Client: What is the target, and where does the binder sit?

Consultant: It is a histidine triad domain protein from Leptospira. The site combines a helical surface rich in aromatic and other nonpolar side chains with an exposed strand edge and its neighboring loop.

Client: Here is the target sequence: MLNCPICESIRNREAVVQESEFWLVRKAPAQKGLDGYLYLECKRHVESWFELTPEEWADFGKGMELGVSQIASEDVRPDKLYLAAIAEKVPHLHIHIVPRYESNEKGIPHLDKALGTGFLPSP

And here is the starting minibinder, of 65 residues: SEEEVLENIFRADLEDAPENSTIETVRTGNRLRGVLRSRAMTVYVDIEGRRVFLIIELDPKYFPR

How do they meet?

Consultant: The binder's first helix lies against target W49, F50, W57 and F60, while its fourth strand makes backbone hydrogen bonds with target L81, L83 and A85. All the complexes are modeled, and the outcomes are predictions drawn from them rather than measurements. Each trial alters the incumbent, the best binder so far, and is compared with it.

Client: What does A to G at position 12 do?

Consultant: Predicted binding is about the same, so the start stays the incumbent. This helix alanine rests on target F60, whereas glycine only grazes F60, G61 and M64. The methyl group seems to contribute little.

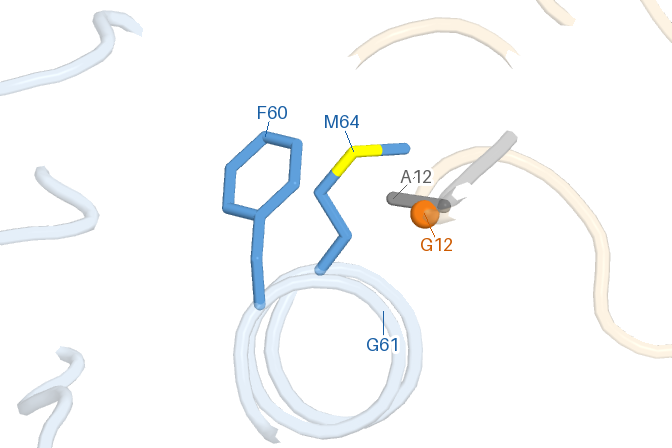
A to G at position 12 is shown with the old side chain gray, the new residue orange, and target F60, G61 and M64 blue. The close-ups each come from a single predicted structure, whose polar contacts are dashed; the description keeps to bonds found in a majority of the models.

Client: And L to E at position 58?

Consultant: That variant is predicted to bind far worse and is dropped. The leucine, in the fourth strand, nestles against target V68, L81 and L83. With glutamate, the binder has no reliable placement, plausibly because burying a charge among those nonpolar groups is costly.

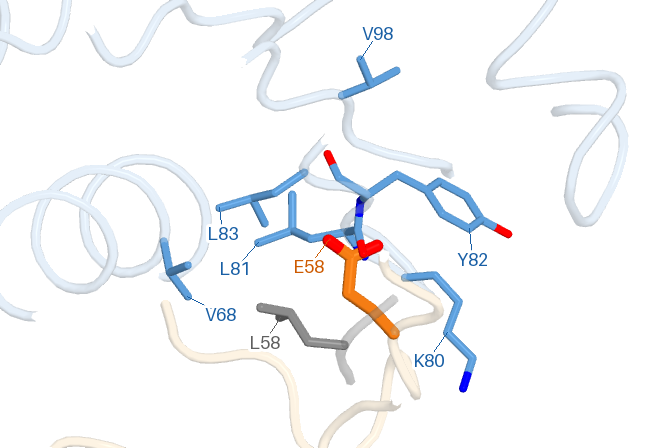
L to E at position 58 is overlaid on the earlier pose near target V68, L81 and L83.

Client: What about A to V at position 12?

Consultant: No real change is predicted, and alanine stays. Valine keeps the contact with target F60 and also reaches M64, but the extra contact brings no evident advantage.

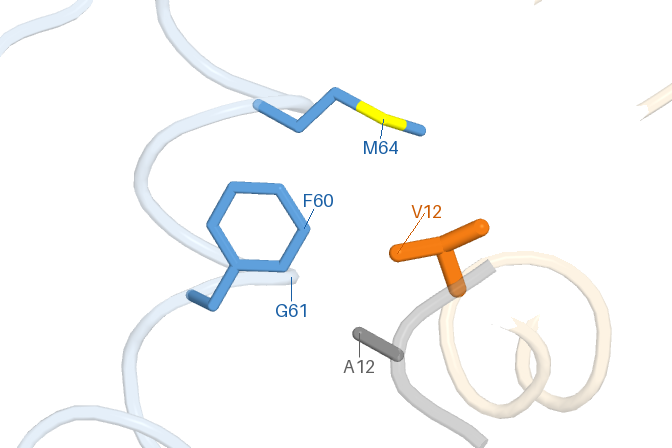
A to V at position 12 appears beside target F60, G61 and M64.

Client: How does P to M at position 60 fare?

Consultant: It is a predicted gain and becomes the incumbent. Proline in this binder loop touches target P78, D79 and K80. Methionine also reaches A72 and L81, and its backbone hydrogen bonds with R77 and D79. A longer, flexible side chain and the backbone NH that proline lacks may both contribute. Elsewhere, binder R50 gains a salt bridge with target E51.

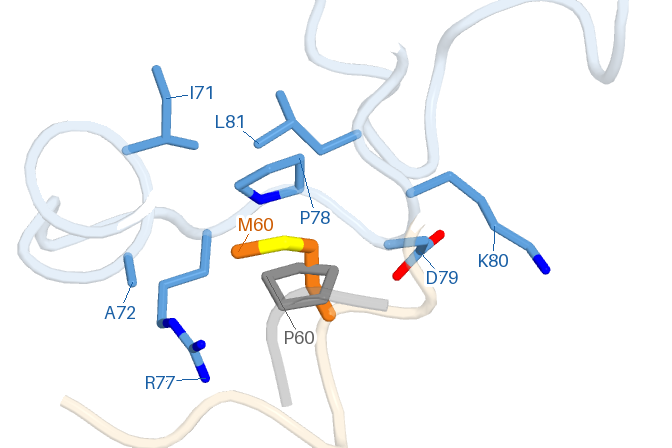
P to M at position 60 is shown with target A72 and R77 through L81.

Client: What of E to D at position 2 with I to E at position 9?

Consultant: The pair brings a large predicted loss and is discarded. In the incumbent's helix, E2 lies against target F50 and I9 against target W57, but the variant's placement is uncertain. Putting a charge where isoleucine covers tryptophan is a likely cause, though neither substitution is tested alone.

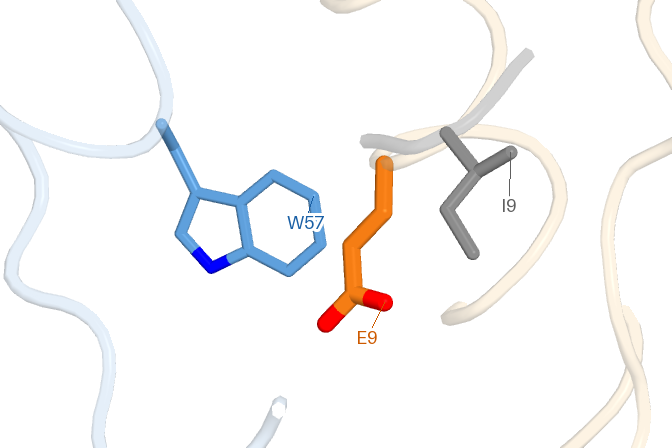
I to E at position 9 is overlaid on the earlier pose beside target W57.

Client: And D to A at position 13?

Consultant: This is predicted to boost binding and is carried forward. Both residues only brush target M64, so contacts do not explain it. Alanine may stabilize the binder's helix, or remove an awkward charge near a nonpolar surface.

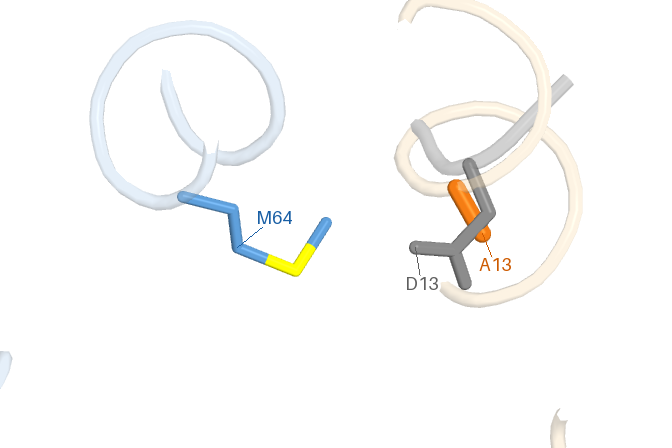
D to A at position 13 appears beside target M64.

Client: What happens with N to L at position 8 and M to Y at position 60?

Consultant: Predicted binding is much weaker, so neither is kept. Leucine meets target W57 as asparagine does. Tyrosine retains the loop's backbone hydrogen bonds and adds a hydrogen bond to target A72, but its packing shifts from target D79 and K80 to I71 and R77. Binder E57 also trades its hydrogen bond with target Y82 for a salt bridge with K80. The rigid ring may fit poorly, although leucine could share the blame.

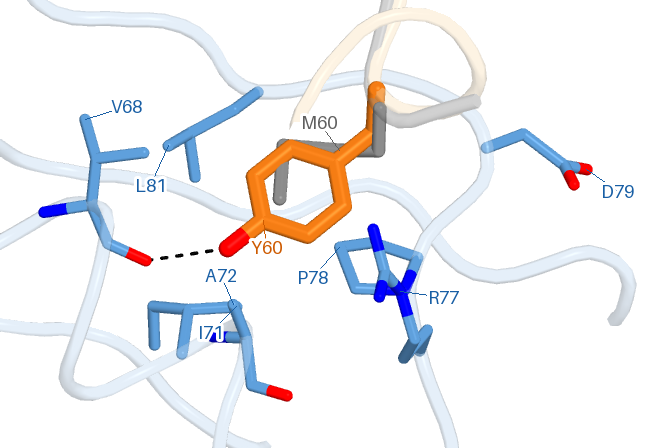
M to Y at position 60 is shown with target I71, A72, R77, P78 and L81.

Client: How about N to I at position 8, R to E at position 37 and I to L at position 56?

Consultant: Together they are expected to hurt greatly, and the incumbent stands. Position 8 still meets target W57, and position 37, in the second strand, has no lasting target contact. Leucine at 56 keeps both packing and backbone pairing with target L83. However, binder V5 and A12 lose their contacts with target W49 and F60, suggesting a shifted helix. No single substitution can be blamed.

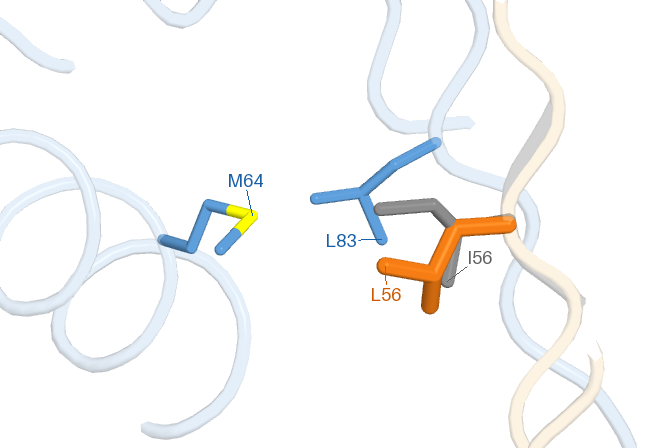
I to L at position 56 appears with target M64 and L83.

Client: And N to I at position 8 with F to L at position 53?

Consultant: This variant is predicted to bind worse and is set aside. Phenylalanine in the fourth strand covers target I86, F119 and L120, whereas leucine touches I86 and P121. Isoleucine stays on target W57, but binder V5 and A12 lose the same contacts as in the previous trial. That casts suspicion on the shared isoleucine without isolating it.

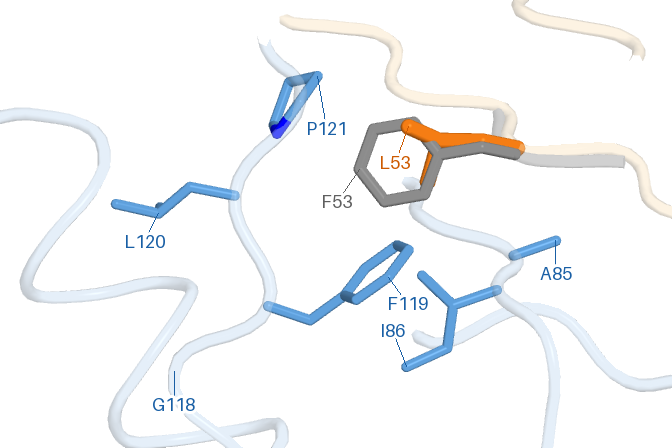
F to L at position 53 is shown with target I86, F119, L120 and P121.

Client: What does D to G at position 46 do?

Consultant: It leaves predicted binding essentially unchanged, so aspartate remains. Neither residue at this third-strand position makes steady contact with the target.

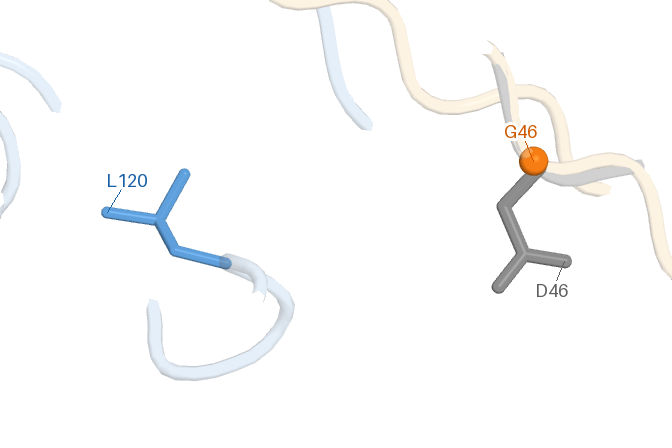
D to G at position 46 appears with target L120.

Client: What about E to Q at position 2 with F to I at position 53?

Consultant: Predicted binding is stronger, and both enter the incumbent. Glutamine lies on target F50 like glutamate, but without the charge. Isoleucine keeps target I86 and F119 while giving up L120, and its branched shape generally suits strands. Binder I47 also replaces V52 against target F50. Either substitution could be responsible.

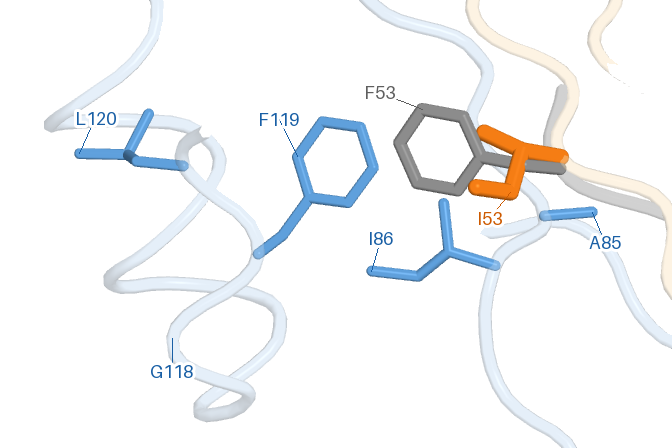
F to I at position 53 is shown with target I86, F119 and L120.

Client: And A to L at position 12?

Consultant: Leucine is predicted to diminish binding, so alanine stays. Like valine, it touches target M64 as well as F60, while binder D16 loses its packing against target E65. Since glycine and valine are tolerated, albeit in an earlier incumbent, space here may be limited.

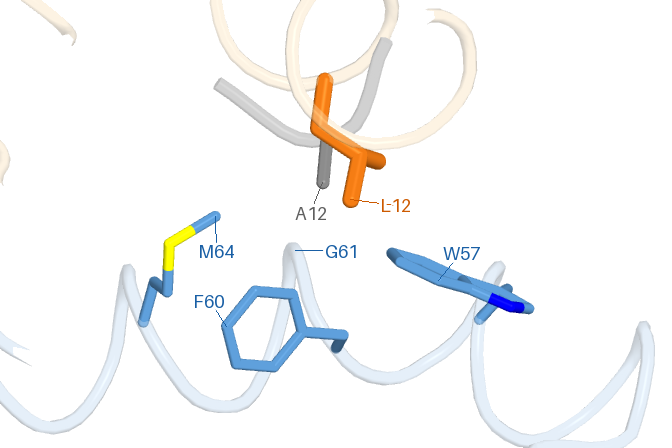
A to L at position 12 appears with target W57, F60, G61 and M64.

Client: How do N to R at position 8, D to L at position 16 and D to N at position 59 fare?

Consultant: The combination is predicted to bind better and becomes the incumbent. Aspartate at helix position 16 sits near the like charge of target E65. Leucine removes that repulsion and lies against M64, E65 and V68. Arginine still meets target W57, and position 59, in the fourth strand, still only skims target D79 and K80. Binder R65 also gains a hydrogen bond to the backbone of target S73. Leucine offers the clearest rationale, but the credit belongs to the group.

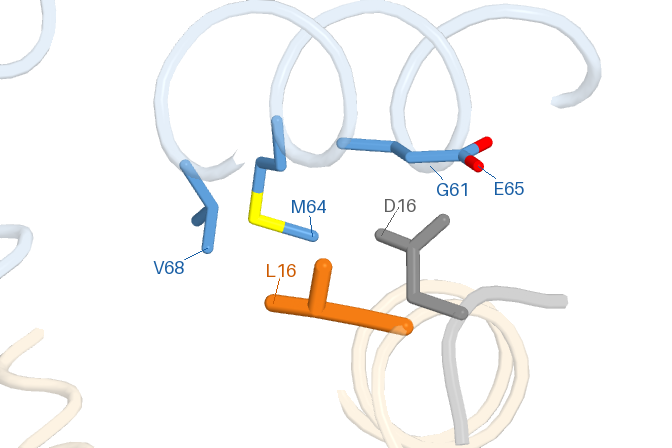
D to L at position 16 is shown with target M64, E65 and V68.

Client: What of I to K at position 55 with R to K at position 65?

Consultant: The prediction is about level, and neither is adopted. Both residues at strand position 55 hardly touch target L83 and A84. At the binder's end, lysine stays against target S73 but loses arginine's hydrogen bonds to the S73 and E74 backbone, which seem dispensable here.

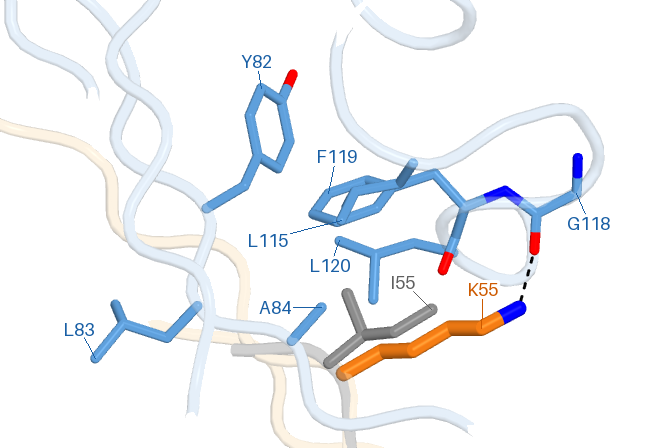
I to K at position 55 appears with target L83, A84 and F119.

Client: And R to H at position 33 with Y to V at position 44?

Consultant: They are expected to make little difference, so the incumbent holds. These positions, in the second and third strands, have no persistent target contact before or after.

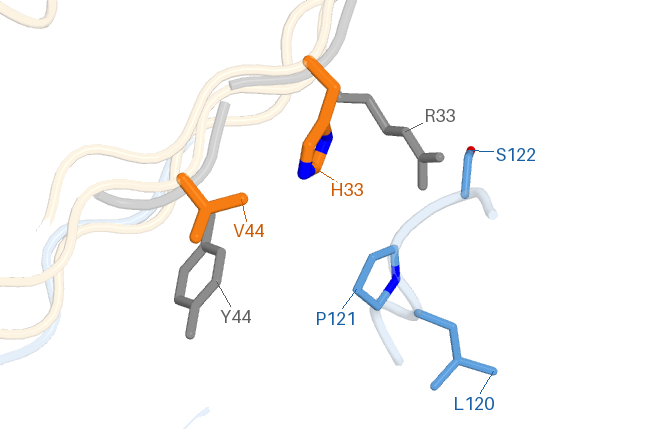
R to H at position 33 and Y to V at position 44 are shown with target L120, P121 and S122.

Client: What about V to Y at position 5, A to L at position 13 and L to N at position 54?

Consultant: The result is a predicted loss, and none is retained. On the helix, tyrosine adds target W49 to valine's contacts with F50 and W57, and leucine settles against target M64. Yet binder Q2, A12 and L16 lose target F50, F60 and M64, respectively. In the strand, asparagine keeps the backbone bond to target A85 but no longer covers W49. Helix crowding, lost nonpolar cover or both may explain it.

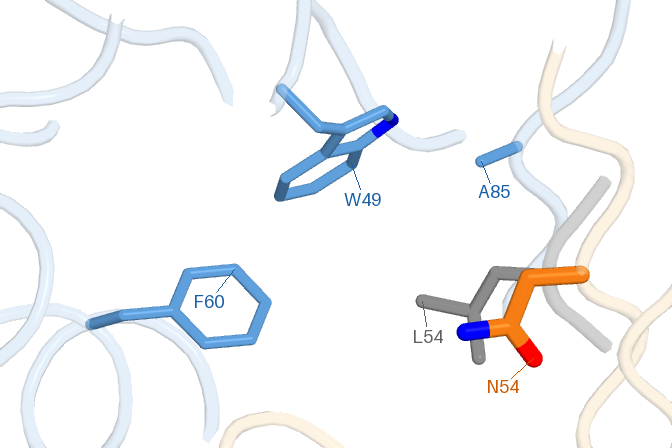
L to N at position 54 appears with target W49, F60 and A85.

Client: Which design ranks highest overall?

Consultant: The last incumbent, which has a confidently modeled interface and is predicted to bind far better than the start: SQEEVLERIFRAALELAPENSTIETVRTGNRLRGVLRSRAMTVYVDIEGRRVILIIELNMKYFPR

It differs from the start by carrying Q2, R8, A13, L16, I53, N59 and M60.

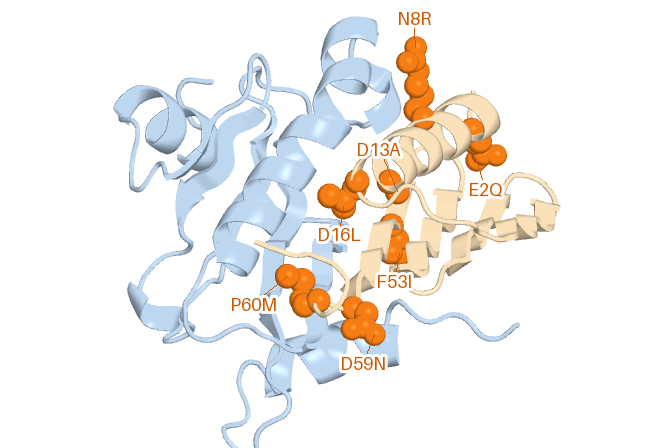
The final complex shows the target in pale blue and the binder in pale orange, with side chains that differ from the start as orange spheres.

Client: So what does this target want from a binder?

Consultant: The predictions favor a strand paired with target L81, L83 and A85, carrying nonpolar side chains at binder positions 54, 56 and especially 58, followed by flexible methionine at 60. On the binder's helix, they favor nonpolar residues at 5 and 9 against the target's aromatic rings, a small residue at 12 and alanine over aspartate at 13. Glutamine at 2, arginine at 8, leucine at 16, isoleucine at 53 and asparagine at 59 are supported only in combinations.

They argue against glutamate at 58 and leucine at 12, and prefer to avoid proline at 60. With less certainty, since these come in groups, they also disfavor glutamate at 9, leucine or isoleucine at 8, asparagine at 54 and tyrosine at 60.